Scientist: How does an antibody cover greasy side chains without stranding the charged ones beside them? That is the problem at this site on a DUF5629 domain-containing protein from the Pseudomonas syringae group, where helix, strands and loops mix hydrophobic and acidic residues.

The target is: MTTTPTTLLAALEATTMLEIDGLHAWDFSLGDELNVECMDGRERKVWRFSKAQVDAATFDESLQSWVINDGNADHRIICLDAFTPSDEDDSAQD

The starting antibody Fv is: VH: QVQLQQSGAELMKPGASVKISCKATGYSKVGFIIAWVKQRPGHGLEWIGEILVAAGRTNYNEKFKGKATFTADTSSNTAYMQLSSLTSEDSAVYYCARLLGLYNVFAYWGQGTTLTVSS VL: DIQMTQTTSSLSASLGDRVTISCRASQDIDNLLNWYQQKPDGTVKLLIYYTDFLQSGVPSRFSGSGSGTDYSLTISNLEQEDIATYFCQQGYSSPFTFGGGTKLEIK

This is the structural model for those sequences.
Amino acid sequence: MTTTPTTLLAALEATTMLEIDGLHAWDFSLGDELNVECMDGRERKVWRFSKAQVDAATFDESLQSWVINDGNADHRIICLDAFTPSDEDDSAQD
Amino acid sequence: QVQLQQSGAELMKPGASVKISCKATGYSKVGFIIAWVKQRPGHGLEWIGEILVAAGRTNYNEKFKGKATFTADTSSNTAYMQLSSLTSEDSAVYYCARLLGLYNVFAYWGQGTTLTVSS
Amino acid sequence: DIQMTQTTSSLSASLGDRVTISCRASQDIDNLLNWYQQKPDGTVKLLIYYTDFLQSGVPSRFSGSGSGTDYSLTISNLEQEDIATYFCQQGYSSPFTFGGGTKLEIK
């Protein structure tokens, strides 16, 4: 059982898996910017968001996803935390 | 580029406790999961468990509950594994590795820490 | 627990050969199968994840295949640097488990 975090940053700190625009992230990190890296076969795709853009993200209750703008377009982030991260039965998501 | 640096080899007596460190460079504040893996001489690899460093949330292989304890220091980006009540069965090389939750893969590995427990 | 079996514990081959290392899971693991290389000095690195995706920096002579319970790692055009032990690992369910390893030697 999980609660919806109040900020995207709080969600990211608790997240073990991430989707952006329907792609599973290979890796994600937050240094000066949030970097989200996905693999499409052997091709890398990377999204970068400033800390201000992360802070401005809003949660869409109807789609259960975060909306974040990169200065050009909105992107959707789903934080895929295993709701019971120590139990293999609860990892039935992708 | 993430690199994992482990503390040095340990020679311990039965019944003691030991704490092995794993310091990450190329720092990430989110999505940073450190897993611990045991390799005995002539044996394969065993997953001990993991810690999500930012949240301090742990997941242990049932075999190692009570044996291994994970902690982390987010300010130094260092994970720790403590092994208690050492026996000769704990003699092994121990690795830390960055676990990526997608596919549950150990993507980057520390250099290993050799623990020898002998009387 | 899911048992991972590598029936070949050691393997000898010549430079330039093509070798295949097998790995079998005790149940269907939905392609959540990863391969690792451990060099003689103890250095471990990821080679292949999710059955057939090549990790960045790994030469294209490494490839993976399989599904269900049966998986394999293929190394073509063997080079001296490929002397290592190769482990498979399932990422399907906790506890995550490894095969016993296949040691590759160049004769």
């Amino acid at each position: 059982m999980t609660t919806t975090p109040t900020t995207l940053l709080a969600a990211l700190e608790a997240t073990t898996m991430l989707e952006i625009d329907g792609l599973h992230a290979w890796d994600f990190s937050l240094g000066d910017e949030l970097n989200v890296e996905c693999m499409d076969g052997r091709e890398r795709k990377v999204w970068r968001f400033s800390k201000a853009q992360v802070d401005a993200a809003t949660f869409d209750e109807s789609l259960q996803s975060w909306v974040i703008n990169d200065g050009n377009a909105d992107h959707r982030i789903i934080c895929l935390d295993a709701f019971t991260p120590s139990d293999e039965d609860d990892s039935a998501q992708d | 580029q993430v690199q994992l640096q482990q503390s040095g080899a340990e020679l311990m007596k039965p019944g003691a406790s030991v704490k092995i460190s794993c310091k990450a460079t190329g720092y990430s504040k989110v999505g940073f999961i450190i897993a611990w893996v045991k390799q005995r001489p002539g044996h394969g690899l065993e997953w001990i468990g993991e810690i999500l460093v930012a949240a301090g949330r742990t997941n242990y292989n049932e075999k190692f509950k009570g044996k291994a304890t994970f902690t982390a220091d987010t300010s130094s980006n260092t994970a720790y594994m403590q092994l208690s009540s050492l026996t000769s069965e704990d003699s092994a090389v121990y690795y830390c590795a960055r676990l990526l939750g997608l596919y549950n893969v150990f993507a980057y590995w520390g250099q290993g820490t050799t623990l020898t427990v002998s009387s | 627990d899911i048992q991972m079996t590598q029936t070949t514990s050691s393997l000898s081959a010549s430079l330039g050969d093509r070798v295949t290392i097998s790995c079998r899971a005790s149940q269907d693991i939905d392609n959540l199968l990863n391969w690792y290389q451990q060099k003689p000095d103890g250095t471990v690195k990821l080679l292949i994840y999710y059955t057939d995706f090549l990790q960045s920096g790994v030469p294209s002579r490494f490839s993976g295949s399989g599904s269900g319970t049966d998986y394999s790692l293929t190394i073509s055009n063997l080079e001296q640097e490929d002397i290592a032990t190769y482990f498979c690992q399932q990422g399907y369910s906790s506890p995550f488990t490894f095969g016993g390893g296949t040691k590759l030697e160049i004769k």

Colleague: All structures and outcomes here are computed, not measured. H: and L: mark the antibody's heavy and light chains, each numbered sequentially, and residues without a prefix belong to the target.

Scientist: What happens with H:Leu52Tyr + H:Leu100Phe + L:Phe96Ser?

Colleague: Predicted binding is sharply reduced, with no reliable placement of the antibody. Originally H:Leu52 in CDR-H2 rests on Ala14 and H:Leu100 in CDR-H3 on Trp26, while L:Phe96 has no lasting target contact. Aromatic rings may crowd the leucine sites.

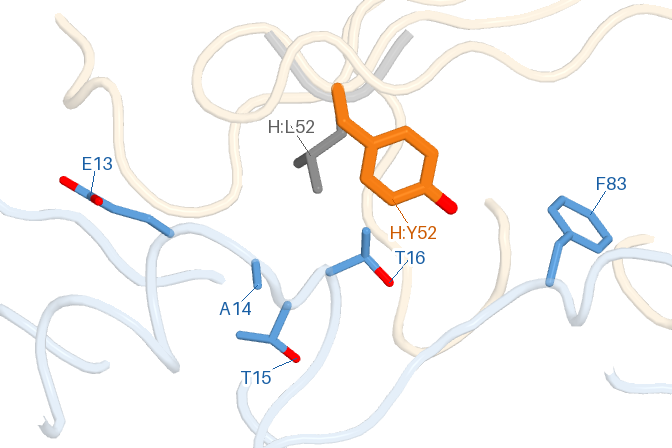
H:Leu52Tyr near Glu13, Ala14 and Thr16, with the old side chain gray, the new one orange and target residues blue. Here and below, any dashes link polar atoms that lie close in one sampled model; only those that persist from model to model count as bonds in the text.

Scientist: And H:Ser28His + H:Ala54Arg + H:Leu102Val + L:Tyr49Asn?

Colleague: It comes out far behind in the prediction. The original residues touch Ser29, Glu13, His24 and Trp26, respectively. Losing the framework tyrosine's ring against Trp26 could be costly, but the pose is too uncertain to tell.

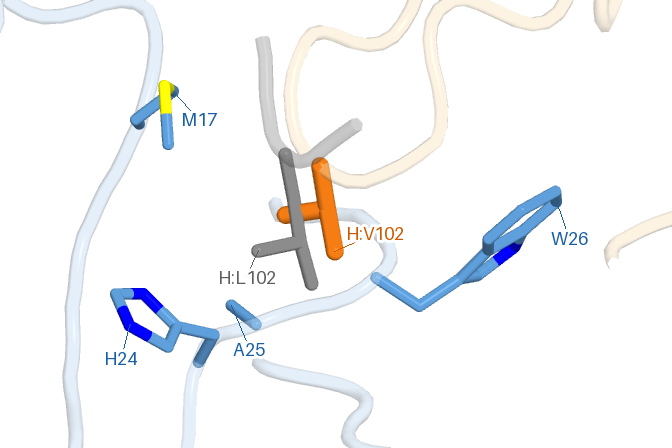
H:Leu102Val beside Met17, His24 and Trp26.

Scientist: What about H:Val30Pro + H:Gly101Pro + H:Leu102Met + L:Tyr49Arg?

Colleague: The modelled interface deteriorates badly, leaving no dependable pose. H:Val30 in CDR-H1 normally nestles among Leu12, Glu13, Phe28, Ser29 and Leu30. Prolines could distort both heavy-chain loops, and the residues meeting His24 and Trp26 change again.

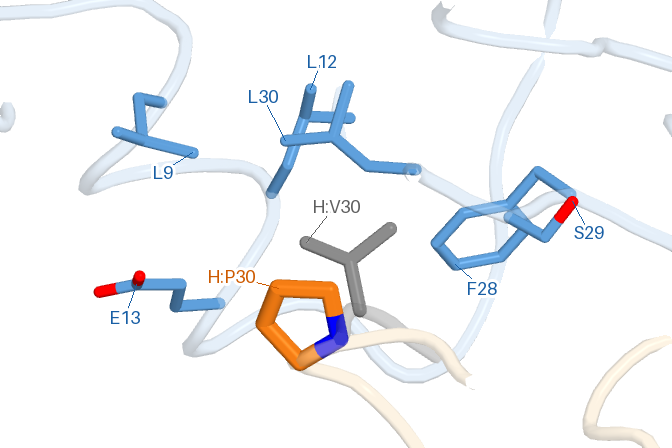
H:Val30Pro, overlaid on the earlier pose, near Leu12, Phe28 and Leu30.

Scientist: How does H:Val30Ile + H:Leu100Gln + L:Gln55Tyr fare?

Colleague: Predicted binding is greatly reduced, and the placement is unresolved. Isoleucine may overfill the valine's niche, or polar glutamine may cover Trp26 less well than H:Leu100. The original L:Gln55 only grazes that ring.

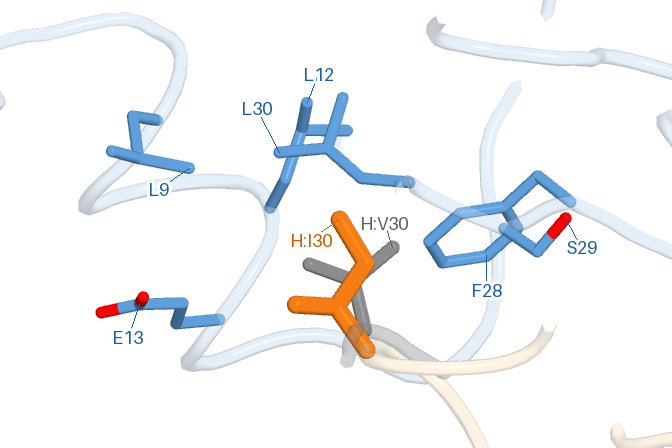
H:Val30Ile among Leu12, Phe28 and Leu30.

Scientist: Then H:Lys29Arg + H:Ala107Lys?

Colleague: Predicted binding is improved, making this the best design so far. H:Lys29 had a backbone hydrogen bond with Leu30, whereas arginine lies against the helix residue Glu13 and forms a salt bridge. In CDR-H3, H:Lys107 reaches where alanine did not, resting on Trp26 and pairing with Asp27. H:Leu100 also gains contact with Asp27, and L:Phe53 with Met39. Either new charge pair could explain the gain.

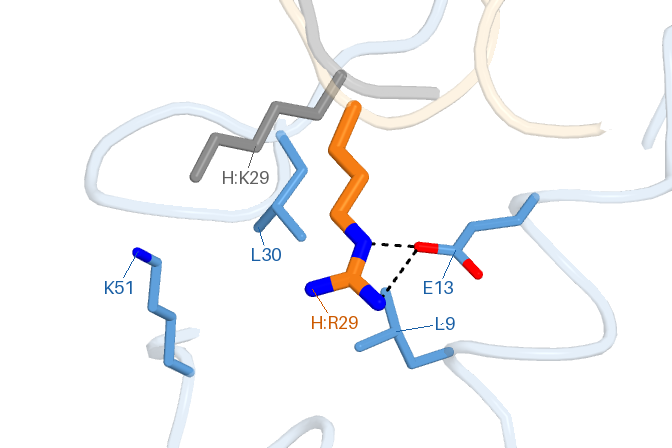
H:Lys29Arg near Leu9, Glu13 and Leu30.

Scientist: From there, what does H:Arg29Gly + H:Arg57Leu + H:Tyr103Arg + L:Phe53Gly do?

Colleague: It falls far behind in the prediction, without a trustworthy pose. It removes the arginines paired with Glu13 and Asp81, plus the aromatic rings on Trp26 and Met39, so charge matching and packing probably both suffer.

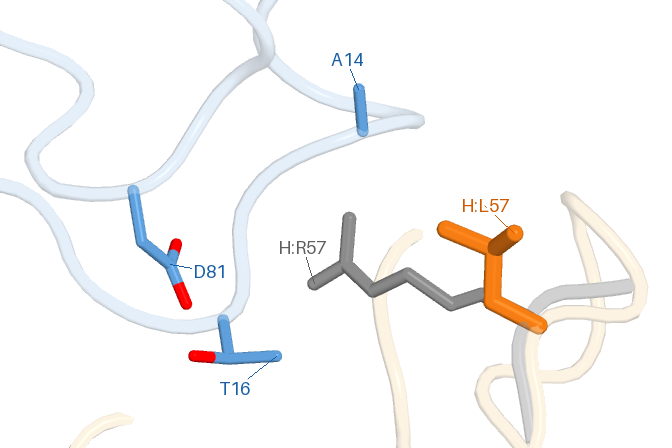
H:Arg57Leu, overlaid on the earlier pose, near Ala14, Thr16 and Asp81.

Scientist: And H:Val30Gln + H:Leu52Arg + L:Tyr49Lys?

Colleague: The modelled interface deteriorates severely, and no clear arrangement emerges. Polar or charged groups replace side chains that sat against Leu12 and Phe28, Ala14, and Trp26. Burying such groups without partners is usually costly.

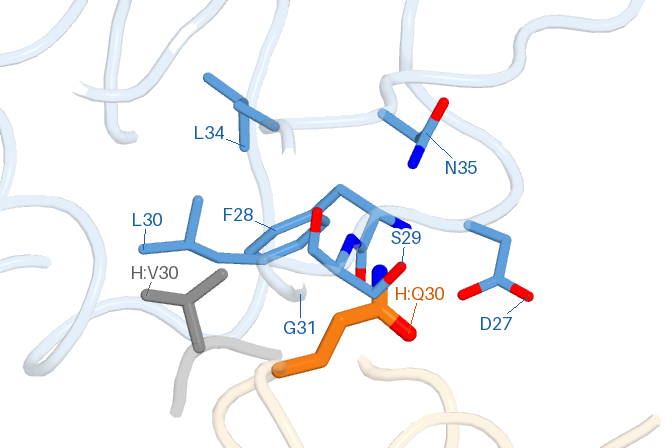
H:Val30Gln, overlaid on the earlier pose, near Phe28, Ser29 and Leu30.

Scientist: What of H:Ser28Thr + H:Arg29Lys + H:Tyr103Trp + H:Lys107Leu?

Colleague: Predicted binding is heavily reduced, with the pose in doubt. Leucine cannot keep the Asp27 salt bridge, and lysine may not reach Glu13. The residues that hydrogen-bond to Leu30 and lean on Trp26 also change, so the cause is unclear.

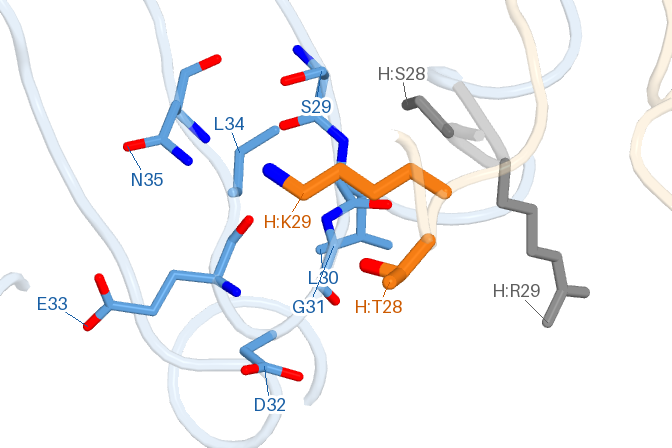
H:Arg29Lys and H:Ser28Thr, overlaid on the earlier pose, near Ser29, Leu30 and Gly31.

Scientist: How about H:Gly31Tyr + H:Ala55Lys + H:Arg57Tyr?

Colleague: That candidate lands far behind in the prediction and has no credible placement. H:Gly31 skims Leu12 and Phe28, where a ring may not fit, and H:Ala55 skims Glu13. Replacing H:Arg57 removes the group that bonds to Asp81 and the Ala14 backbone.

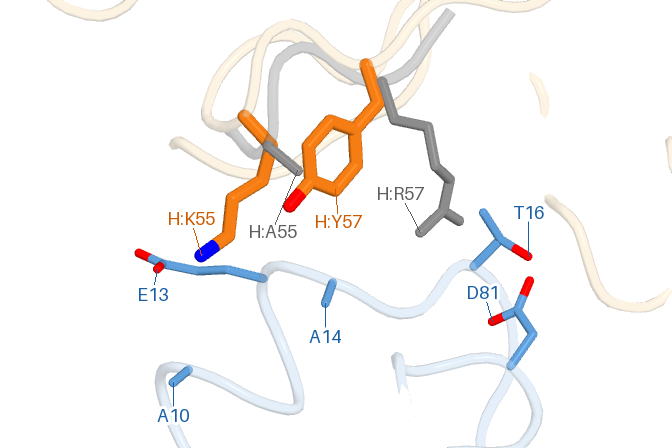
H:Arg57Tyr and H:Ala55Lys, overlaid on the earlier pose, near Glu13, Ala14 and Asp81.

Scientist: What comes of H:Ser28Thr + H:Ile33Val + H:Ala55Ile + H:Gly101Lys?

Colleague: The modelled interface improves, and this becomes the best design so far. H:Thr28 keeps serine's hydrogen bond to Leu30, adding packing and a backbone-to-backbone bond there. H:Val33 retains contact with Thr16. H:Ile55 settles on Ala14, and H:Lys101 lies along Thr16 and Met17, which glycine only brushed. H:Gly31 also gains a backbone bond to Leu12. Filling loosely covered spots plausibly helps, though no substitution is isolated.

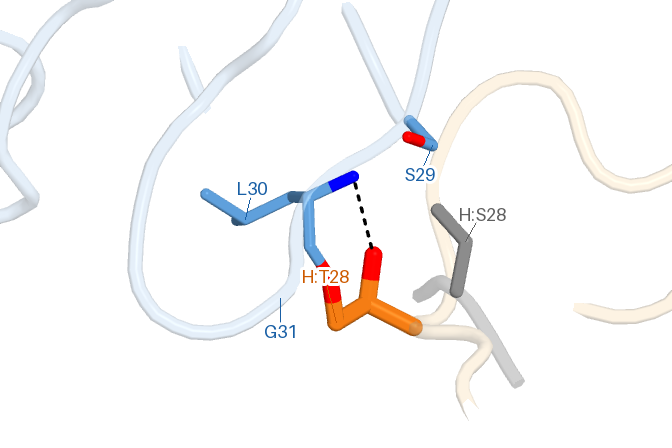
H:Ser28Thr beside Ser29, Leu30 and Gly31.

Scientist: On that design, what about H:Arg98Tyr + L:Tyr49Lys + L:Phe53Leu?

Colleague: Predicted binding is drastically reduced, and the pose becomes uncertain. H:Arg98 bridges to Asp27 and hydrogen-bonds to the Phe28 backbone, a combination tyrosine cannot reproduce. The light chain also loses its rings against Trp26, Met39 and Arg42.

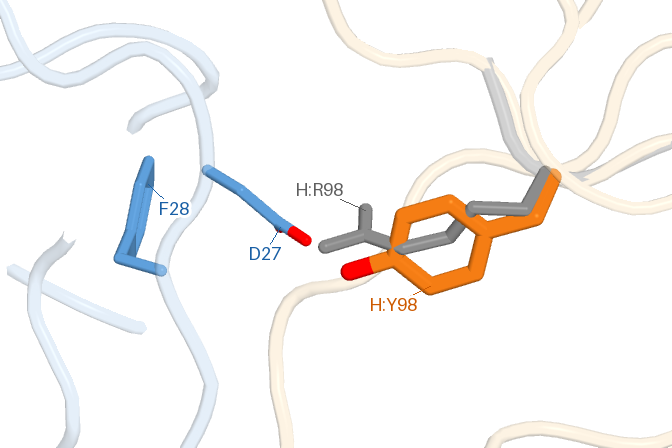
H:Arg98Tyr, overlaid on the earlier pose, near Asp27 and Phe28.

Scientist: And H:Thr28Ser + H:Arg29Lys + H:Lys107Ala?

Colleague: It comes out behind in the prediction. The antibody shifts, and neither H:Lys29 nor H:Ala107 holds the target, so their salt bridges to Glu13 and Asp27 are gone. H:Ser28 still binds Leu30 but loses the backbone-to-backbone bond, and H:Arg98 lets go of the Phe28 backbone. This fits the idea that those charge pairs steady the pose.

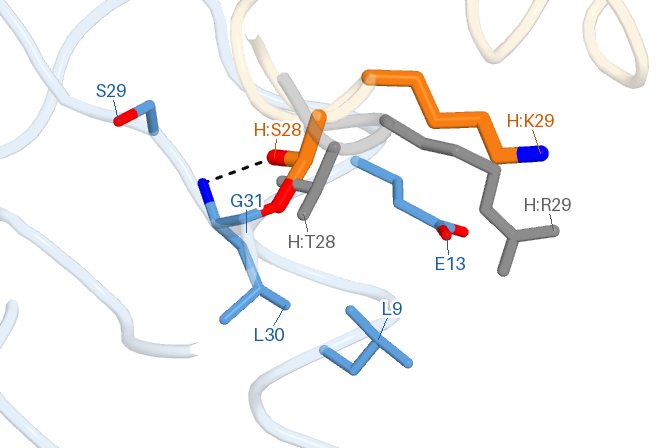
H:Thr28Ser and H:Arg29Lys near Glu13, Ser29 and Leu30.

Scientist: What does H:Arg29Lys + H:Ala54Asn + H:Ile55Ser give?

Colleague: The modelled interface deteriorates. H:Asn54 adds a hydrogen bond to the Glu13 backbone, but H:Lys29 forms no salt bridge and H:Ser55 leaves Ala14. The pose moves, gaining contacts with Thr15 and Phe83 while losing packing on Ala14, Thr16 and Met17, apparently a poor trade.

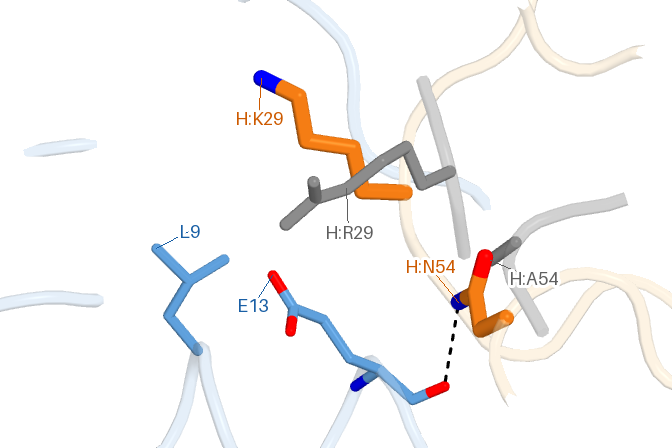
H:Arg29Lys and H:Ala54Asn near Leu9 and Glu13.

Scientist: And H:Thr28Ser + H:Arg29Lys + H:Ala54Asn + H:Lys107Ala?

Colleague: Predicted binding is reduced. H:Ser28 keeps a hydrogen bond to Leu30, but the salt bridges from H:Arg29 and H:Lys107 vanish, and H:Asn54 only brushes Glu13. The shifted pose also loses bonds to the Leu12 and Phe28 backbones. Asparagine evidently does not make up for these reversions.

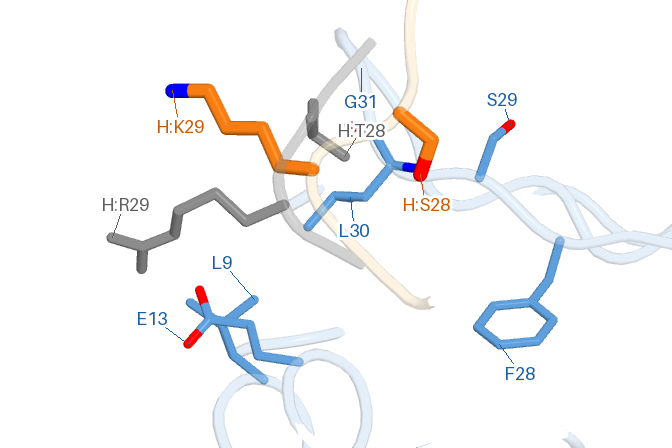
H:Thr28Ser and H:Arg29Lys near Glu13, Phe28 and Leu30.

Scientist: How does H:Ala54Gln + L:Ser94Glu + L:Phe96Leu do?

Colleague: It comes out ahead in the prediction and is now the best design so far. H:Gln54 rests on Glu13, as alanine did, and neither CDR-L3 position holds the target before or after. The contacts do not explain this gain.

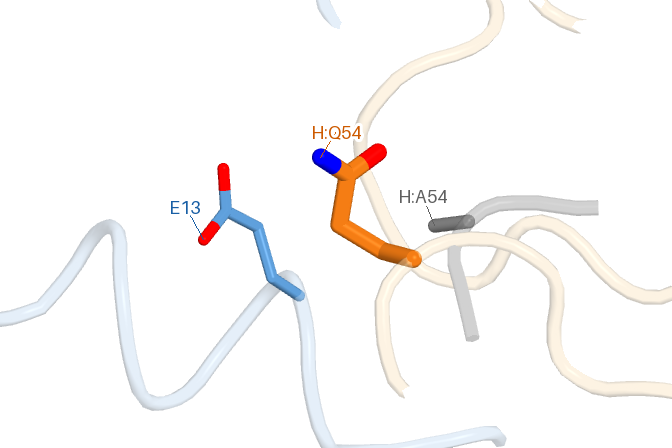
H:Ala54Gln beside Glu13.

Scientist: Starting there, what about H:Arg29Lys + H:Ile55Ala + L:Asn31Gly?

Colleague: The modelled interface deteriorates. Lysine touches Glu13 but lacks arginine's salt bridge and its contact with Leu9. Alanine only grazes Ala14, which isoleucine covered. The CDR-L1 position makes no lasting contact either way, so the heavy-chain losses seem the likelier cause.

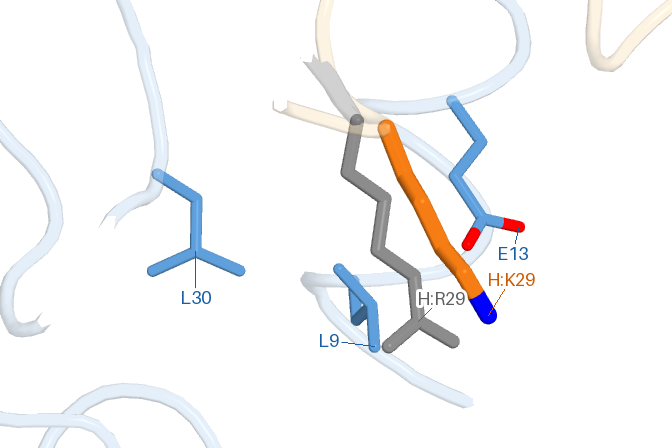
H:Arg29Lys near Leu9, Glu13 and Leu30.

Scientist: And H:Thr28Ile + H:Ile55Trp?

Colleague: Predicted binding is reduced. Tryptophan keeps Ala14 and extends to Phe83 and Pro85, and H:Arg57 also meets Phe83, so broader contact is not enough. H:Thr28 by now only skims Leu30, as does isoleucine. The contacts leave the loss unexplained.

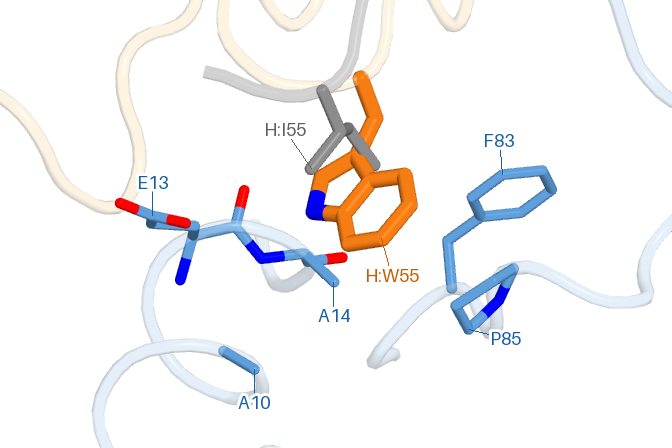
H:Ile55Trp near Ala14, Phe83 and Pro85.

Scientist: What about H:Thr28Ile + H:Gln54Arg + L:Gly91Ala?

Colleague: That candidate ends up far behind in the prediction. H:Arg54 adds a salt bridge to Glu13, where glutamine simply packed, while H:Ile28 skims Leu30 and L:Ala91, like glycine, stays off the target. The contacts show no clear cause, but an added salt bridge guarantees nothing.

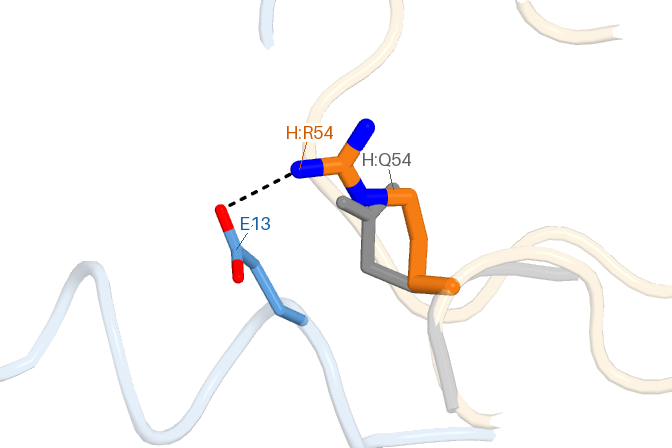
H:Gln54Arg beside Glu13, with the old binder overlaid on the new pose.

Scientist: Which design is best overall?

Colleague: The one carrying H:Ser28Thr + H:Lys29Arg + H:Ile33Val + H:Ala54Gln + H:Ala55Ile + H:Gly101Lys + H:Ala107Lys + L:Ser94Glu + L:Phe96Leu. Its predicted binding is greatly improved over the start, and its interface is modelled with confidence.

Its sequence is: VH: QVQLQQSGAELMKPGASVKISCKATGYTRVGFVIAWVKQRPGHGLEWIGEILVQIGRTNYNEKFKGKATFTADTSSNTAYMQLSSLTSEDSAVYYCARLLKLYNVFKYWGQGTTLTVSS VL: DIQMTQTTSSLSASLGDRVTISCRASQDIDNLLNWYQQKPDGTVKLLIYYTDFLQSGVPSRFSGSGSGTDYSLTISNLEQEDIATYFCQQGYSEPLTFGGGTKLEIK

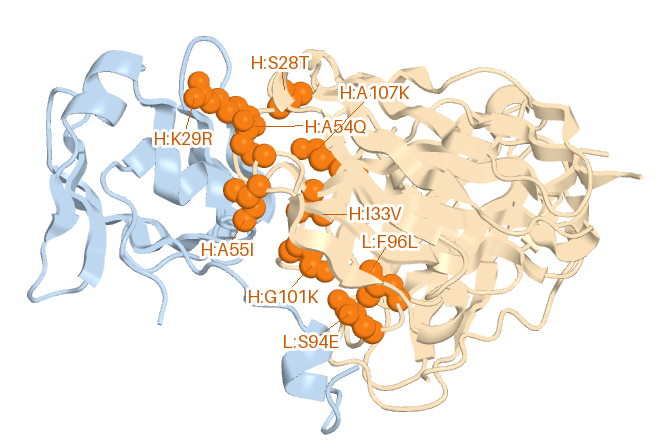
The final complex, with the target pale blue, the binder pale orange and side chains that differ from the start as orange spheres.

Scientist: So what does this target want from a binder?

Colleague: The predictions favor long, positive side chains at its acidic residues: H:Arg29 at Glu13 and H:Lys107 at Asp27, with H:Arg98 bonding to the Phe28 backbone. Trp26 wants a largely hydrophobic collar, supplied by H:Leu100, H:Leu102, H:Tyr103, H:Val105 and L:Tyr49.

They also favor compact H:Val30 against Leu12, Phe28 and Leu30, with H:Gly31 bonding to the Leu12 backbone. Aliphatic H:Val33, H:Leu52 and H:Ile55, along with the long side chain of H:Lys101, cover Ala14, Thr16 and Met17. At the edge, L:Phe53 meets Met39 and Arg42, and L:Asp52 pairs with Arg42.

The predictions argue against putting lysine back in place of H:Arg29, replacing H:Val30 or L:Tyr49, shrinking or enlarging H:Ile55, and introducing H:Ile28 or H:Arg54. Since every candidate combines substitutions, these are patterns across designs rather than verdicts on single residues.